User: The target is the C-deglycosylation enzyme beta subunit from an unclassified Novosphingobium.

Target sequence: MLPVERVIAENGLHICADGVRIDVRLPWYRSLPLSTIEIEALSIGGTPIDLTSVRFELEGKRWDFHQLAEQTDAFWFVLDQAQLLVPGQTLEPGSEHEVAVTIALYPPYIPGMRRSNSQKLTLKALEGKVQ

Starting nanobody, numbered sequentially along the chain: QVQLVESGGGSVQPGESLRLSCQASGRSVSVMSMAWYRQAPGKQRELVARIFASGRTRYGDSAWGRFTISRDNTRNTVYLQMTSLNVEDTAVYYCNGRYYDFSGEIKEYYYWGRGTQVTVSS

Structure prediction before any mutation:
């Protein structure tokens, strides 16, 4: 599977006290600034998620998606996983859910370029750390 | 089925303002990436503004910050506020929606309105 096809991490669905966490990978060949990343769509169990309520976490730092536009000096390195923090989800431990996500990328060294990468996986909801 | 209906176009003089509306049906604007494009005679269609499902906005190269995209989820409507209009803004303005359907093989859908004419002339 090509790097651009790998968007969702294996075992990447975790139950937290205030919702769920989905581990995602940068679906690109080079590290990119967060300002060039867009999460365009997310669903859990076939249900679209309201992205205005979702937070992006990388290296312990958290942003609402609209705040990413200003993060020109924070990089998502290709080997690092980021987290999508989805509030208000109630999942049973061990239950399986179809998770789908689209991440669009706007690499700054190619003006006007947009690449979107999507993945859909069935994941087991794992007990996670309290958030 | 998604339908997009634009309104608010018309004839105005240079320097005036105009607000375009795009009412969507069949799907909430809150789960789509919504955009305004325009096409002037003899030119290619170009992006004017986009508002993503997340609420983040992006603007096309035509911007001196004169245009603002916004949405009202309760009315299922997207707006384009245009100020300081000039003759080069004369075009047909189209509403566009982009949706990712995850029910089966992943598909990306594009929806287009029929357009609304904006004419700026003295």
């Amino acid at each position: 599977m090509l790097p651009v096809e790998r968007v969702i991490a294996e075992n990447g669905l975790h139950i937290c006290a205030d919702g769920v966490r989905i581990d995602v990978r940068l679906p690109w060949y080079r590290s990119l600034p967060l300002s060039t990343i867009e999460i365009e769509a997310l669903s859990i169990g076939g249900t679209p998620i309201d992205l205005t309520s979702v937070r992006f976490e990388l290296e312990g730092k958290r942003w609402d998606f609209h705040q990413l536009a200003e993060q020109t000096d924070a990089f998502w390195f290709v080997l690092d996983q980021a987290q999508l923090l989805v509030p208000g989800q109630t999942l049973e431990p061990g239950s399986e859910h179809e998770v789908a996500v689209t991440i669009a990328l706007y690499p700054p060294y190619i003006p006007g370029m947009r690449r979107s990468n999507s993945q859909k996986l069935t994941l087991k909801a794992l007990e996670g750390k309290v958030q | 089925q998604v339908q997009l209906v634009e309104s608010g176009g018309g004839s105005v003089q240079p320097g005036e303002s105009l607000r375009l509306s795009c009412q969507a049906s069949g799907r909430s604007v809150s789960v789509m990436s919504m955009a305004w494009y325009r096409q002037a005679p003899g030119k290619q269609r170009e992006l004017v503004a986009r508002i993503f499902a997340s609420g983040r906005t992006r603007y096309g190269d035509s911007a001196w910050g004169r245009f603002t995209i916004s949405r009202d989820n309760t009315r299922n409507t997207v707006y384009l506020q245009m100020t300081s209009l000039n003759v080069e803004d004369t075009a047909v303005y189209y509403c566009n929606g982009r949706y990712y359907d995850f029910s089966g093989e992943i598909k990306e859908y594009y929806y287009w309105g029929r357009g609304t004419q904006v004419t700026v002339s003295s």

Reply: All structures and binding effects described here are computed predictions, not laboratory measurements.

User: What happens with tyrosine in place of the binder's Ile106 and aspartate in place of Glu108?

Reply: The pair is predicted to diminish binding greatly. Originally, Ile106 rests against the target's Ser118, Gln119 and Lys120, while Glu108 grazes its Arg114 and Ser116. The mutant cannot be placed reliably, so its contacts are unknown.

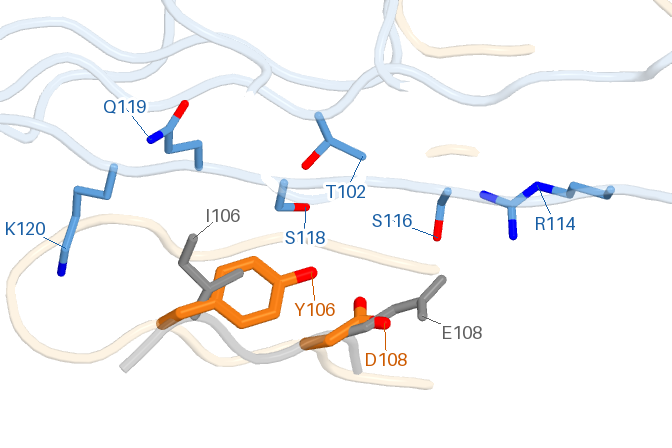
Tyr106 and Asp108 are overlaid on the starting pose near target Arg114 and Gln119, with old side chains gray, new ones orange and target residues blue. Throughout, dashed lines are the polar contacts of just the one model drawn; some don't hold up in repeat predictions, and the text doesn't count them.

User: And tyrosine in place of Gly104?

Reply: That gives a predicted loss. The backbone hydrogen bond to target Lys120 survives, but the binder's Phe102 loses contact with target Ser43 and Val101. Adding a side chain may distort this loop, CDR3.

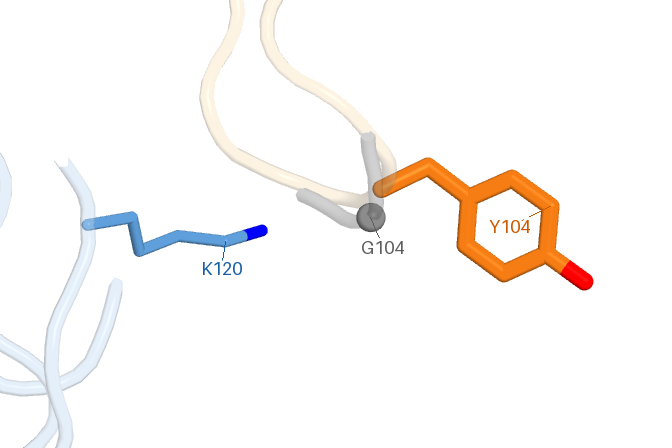
Tyrosine replaces Gly104 beside target Lys120.

User: What about phenylalanine in place of Val31 and serine in place of Phe52?

Reply: Together they are predicted to boost binding, and this mutant becomes the template for further swaps. Val31 only brushes target Pro48, whereas the larger Phe31 lies against both Pro48 and Ile49. Ser52 trades the old ring's packing against target Glu38 and Glu40 for a hydrogen bond to Glu38, although the binder's Arg56 loses its salt bridge there. A ring plausibly suits the nonpolar patch and a hydroxyl the acidic one, but their contributions cannot be separated.

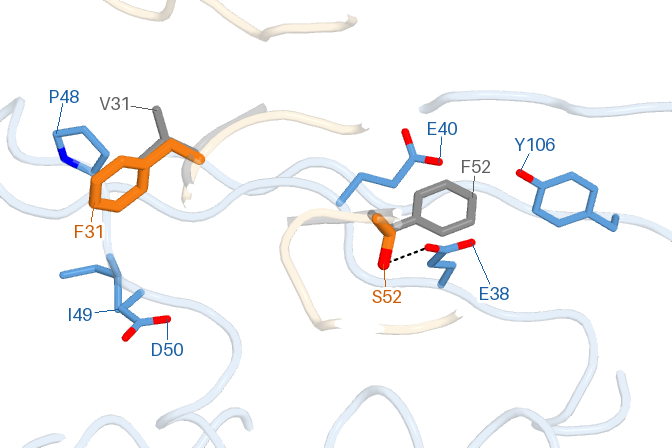
Phe31 and Ser52 appear with target Pro48, Ile49, Glu38 and Glu40.

User: How does the template take glutamate in place of Ser54 and arginine in place of Phe102?

Reply: The predicted loss is large. In the template, Ser54 touches target Leu51 and Phe65, and Phe102 covers target Ala41 and Ala100. No dependable pose emerges for the mutant, perhaps because both swaps bring charges to nonpolar surfaces.

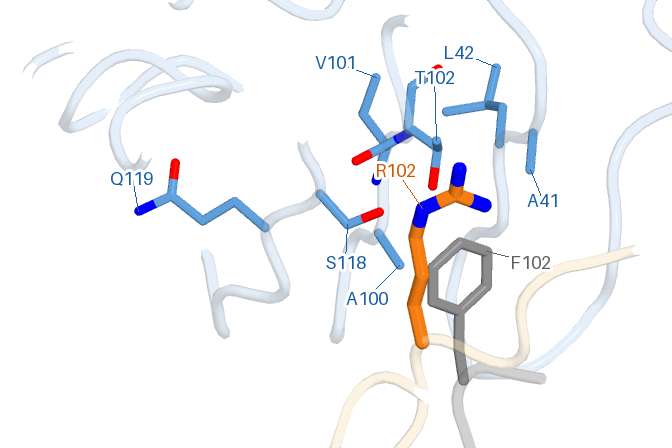
Arg102 is superimposed on the template's pose near target Ala41 and Ala100.

User: Tyrosine in place of Phe31, with lysine in place of Ser54?

Reply: Binding is predicted to diminish sharply. The mutant's placement is uncertain, but a hydroxyl beside target Pro48 and Ile49, or a long charged chain beside its Leu51 and Phe65, could spoil the template's packing.

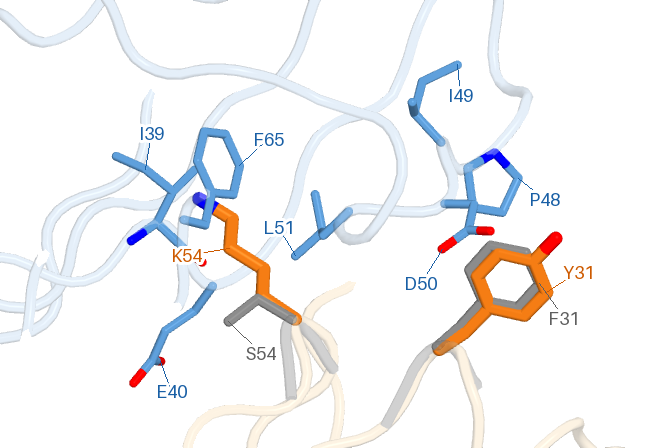
Tyr31 and Lys54 are laid onto the template's pose by target Pro48, Ile49, Leu51 and Phe65.

User: What of serine in place of Ala53 and threonine in place of Ile106?

Reply: Predicted binding is essentially unchanged, and the template stays. Either residue at 53 only skims target Glu40, Leu51 and Thr52. Thr106 keeps just a faint touch on target Ser118, suggesting that isoleucine's broader packing is dispensable.

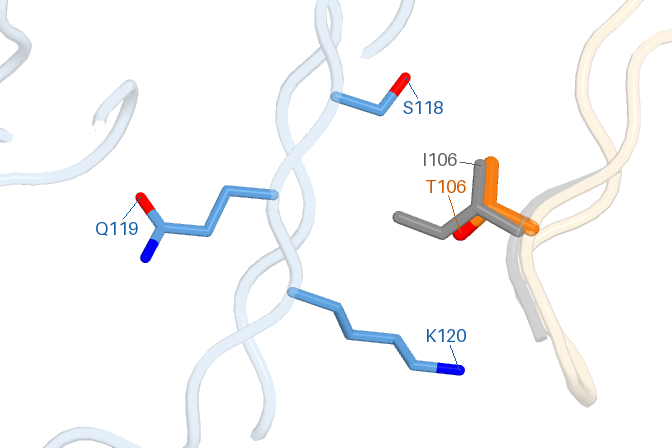
Threonine replaces Ile106 opposite target Ser118, Gln119 and Lys120.

User: Phenylalanine in place of Ser54, plus asparagine in place of Glu108?

Reply: This mutant shows a large predicted loss. It has no trustworthy pose to explain why. The ring may crowd target Leu51 and Phe65, while neutral asparagine cannot keep Glu108's salt bridge to target Arg114.

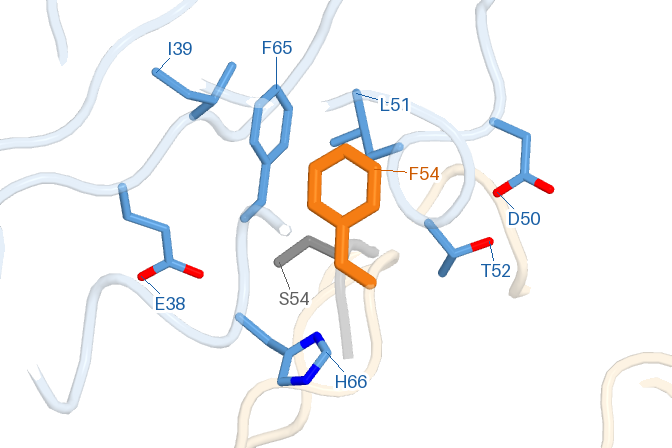
Phe54 is overlaid on the template's pose near target Leu51 and Phe65.

User: Suppose valine goes back in place of Phe31, with phenylalanine in place of Ile106.

Reply: That is predicted to diminish binding severely. The modelled arrangement is unreliable, so any cause is conjecture: valine offers target Pro48 and Ile49 less surface, and a ring at 106 may fit poorly along the target strand around Gln119.

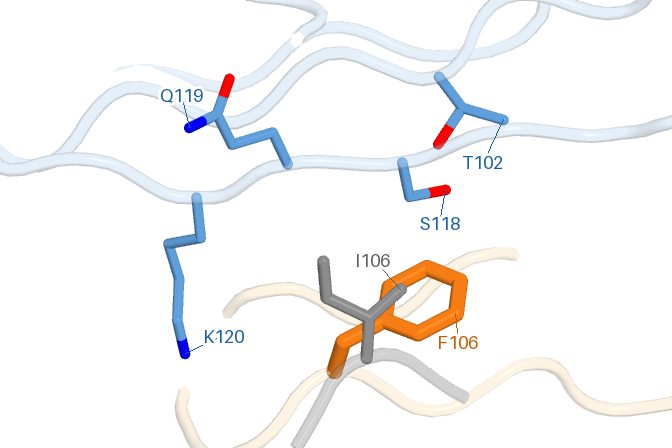
Phenylalanine replaces Ile106, with target Ser118, Gln119 and Lys120 drawn.

User: What does histidine in place of Tyr100 do?

Reply: It brings a predicted gain and joins the template. Histidine keeps tyrosine's hydrogen bond to target Glu40 and its packing against Glu40, Ala41 and Thr102, but gives up hydrogen bonds to target Arg114 and Ser116. Meanwhile the binder's Phe102 gains contact with target Leu42 and Val101, so the smaller ring may let the loop settle better.

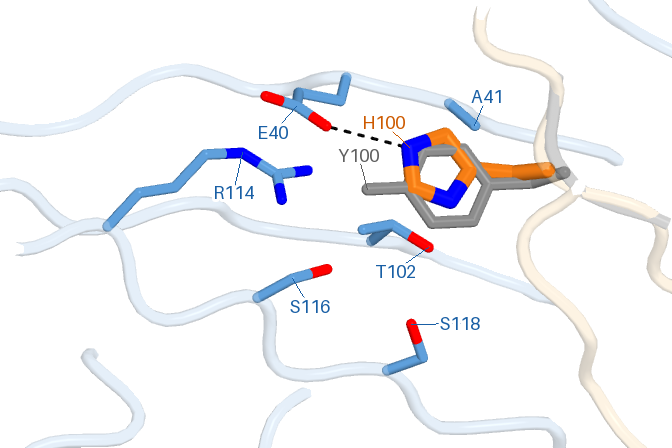
Histidine replaces Tyr100 among target Glu40, Ala41, Thr102 and Arg114.

User: Threonine in place of Ser54 and glutamine in place of Gly104?

Reply: These swaps are predicted to diminish binding. Thr54 reaches target Leu51 as well as Phe65, and Gln104 retains the backbone bond to target Lys120. However, the binder's Phe102 loses target Ser43, as it does with tyrosine at 104, which hints that replacing glycine contributes.

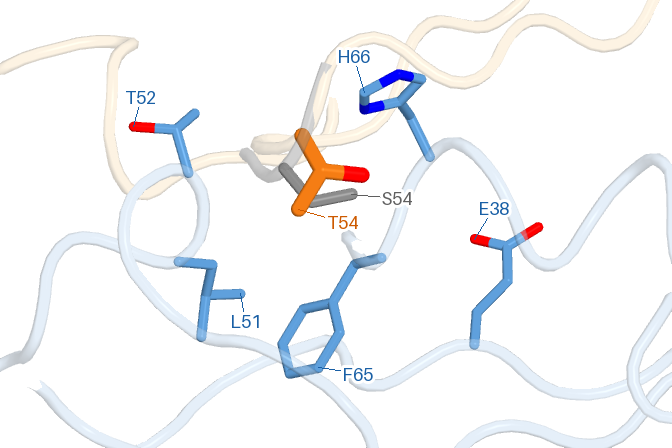
Threonine replaces Ser54 near target Leu51 and Phe65.

User: How about isoleucine in place of both Val29 and Tyr109?

Reply: The result is a predicted gain, and both swaps enter the template. Neither position holds a steady target contact before or after, and the binder's Phe102 even loses target Leu42. The contacts do not explain this gain.

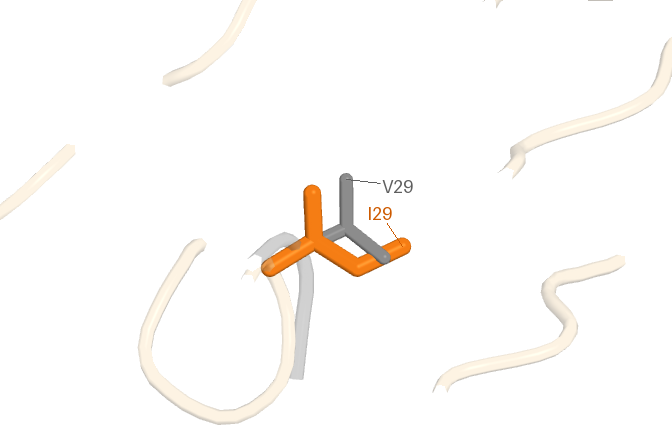
Isoleucine replaces Val29, with no target residue close enough to draw.

User: Valine in place of Phe31, now with alanine in place of Glu108?

Reply: A large loss is predicted. Val31 keeps target Pro48 but lets go of Ile49. Ala108 forfeits the salt bridge to target Arg114 and the hydrogen bond to Ser116. Either could matter, and removing a negative charge near target Glu40 apparently fails to compensate.

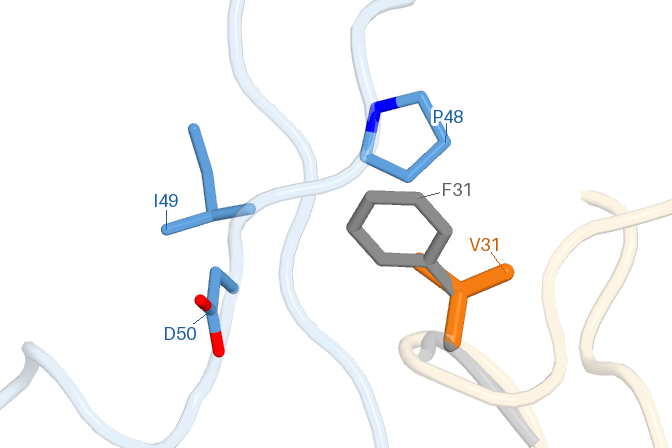
Valine replaces Phe31 beside target Pro48, Ile49 and Asp50.

User: And tryptophan in place of Phe31, with threonine in place of Gly104?

Reply: The pair is predicted to diminish binding greatly. Trp31 adds target Asp50 to the existing contacts, but Thr104 loses the backbone bond to target Lys120, and Phe102 again leaves target Ser43. A disturbed CDR3 would fit the other swaps at 104, though tryptophan may share the blame.

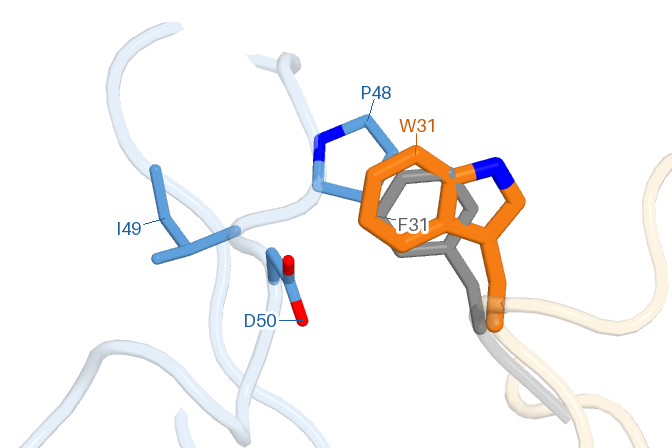
Tryptophan replaces Phe31 by target Pro48, Ile49 and Asp50.

User: What follows from leucine in place of Arg56 and valine in place of Glu108?

Reply: A steep predicted loss follows. Arg56 hydrogen-bonds to the backbone of target Ser35 and Ile37 and lies against Glu38, His66 and Ala69; leucine retains only Ala69. Val108 abandons target Arg114 and Ser116. Elsewhere, the binder's Arg58 loses its salt bridge to target Glu38, and His100 its hydrogen bond to target Glu40.

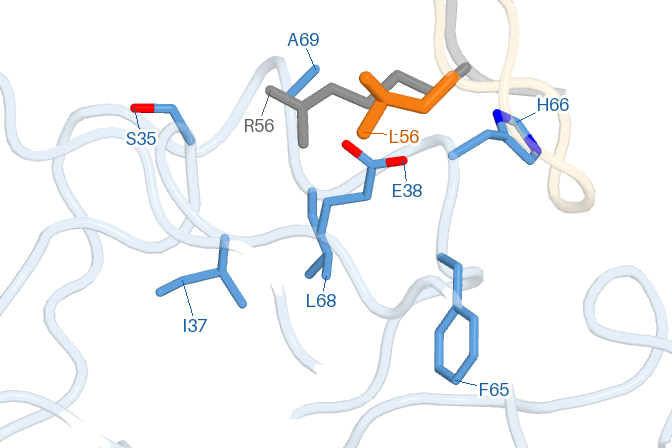
Leucine replaces Arg56 near target Ser35, Ile37, Glu38 and Ala69.

User: Arginine in place of Ser54, alone?

Reply: This single swap is predicted to diminish binding drastically. Serine sits against target Phe65, while the mutant finds no credible pose. Mutants carrying glutamate, lysine or phenylalanine here behave alike, which points to limited room more than charge.

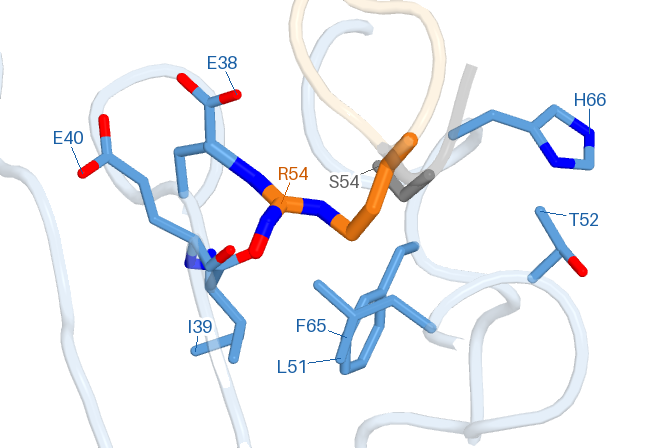
Arg54 is superimposed on the template's pose near target Glu38, Leu51 and Phe65.

User: Histidine in place of Arg56?

Reply: The predicted loss is large. Histidine still touches target Glu38 and Ala69 but loses His66 and the backbone bonds to Ser35 and Ile37. Like leucine, it probably lacks the reach and hydrogen-bond donors that arginine supplies.

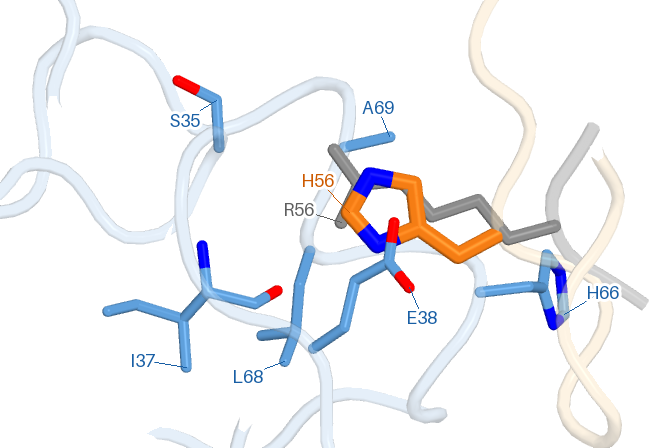
Histidine replaces Arg56, shown with target Ser35, Ile37, Glu38 and His66.

User: What about proline in place of Arg98?

Reply: It is predicted to diminish binding heavily. Arg98 forms a salt bridge with target Glu40 and leans against target Arg114 despite their like charges; proline hardly reaches either. The missing bridge is a likely cause, though proline may also strain the backbone.

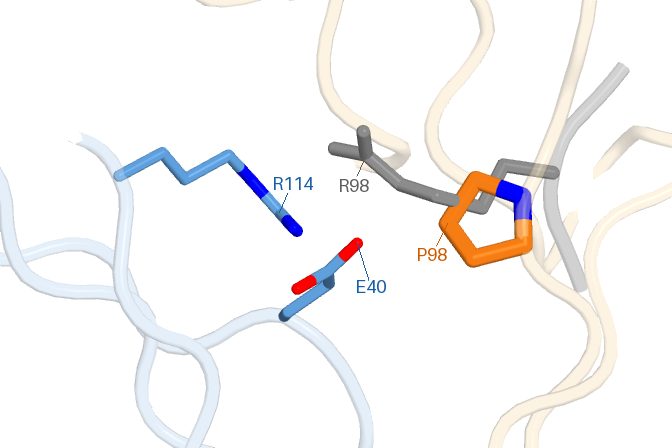
Proline replaces Arg98 near target Glu40 and Arg114.

User: Which design comes out best overall?

Reply: The template carrying Ile29, Phe31, Ser52, His100 and Ile109 does, with a confidently modelled interface and a large predicted gain over the start.

Its sequence: QVQLVESGGGSVQPGESLRLSCQASGRSISFMSMAWYRQAPGKQRELVARISASGRTRYGDSAWGRFTISRDNTRNTVYLQMTSLNVEDTAVYYCNGRYHDFSGEIKEIYYWGRGTQVTVSS

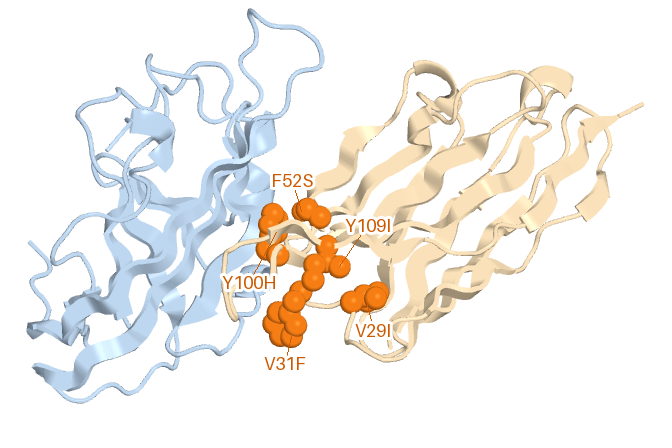
The whole complex shows the target in pale blue and the binder in pale orange, with side chains that differ from the start as orange spheres.

User: What does this target want from a binder?

Reply: The predictions favor polar partners around the target's acidic Glu38 and Glu40: binder Ser52 and Arg58 for the former, Arg98 and His100 for the latter, with histidine preferred to tyrosine. They also favor Arg56 reaching the target's backbone. Glu108 appears useful opposite target Arg114, though it is only ever swapped alongside another residue.

For nonpolar packing, the favored design sets Phe31 against target Pro48 and Ile49, and Phe102 against target Ala41, Ala100 and Val101. Small residues are preferred at two binder positions, serine at 54 and glycine at 104. The isoleucines at 29 and 109 are favored as a pair, without steady target contact.

The predictions argue against bulk at 54, a side chain at 104, and replacing Arg56 or Arg98. On the weaker evidence of paired swaps, they also discourage a charge at 102, substitutes for Phe31, and aromatic rings at 106, where isoleucine or threonine appears to serve.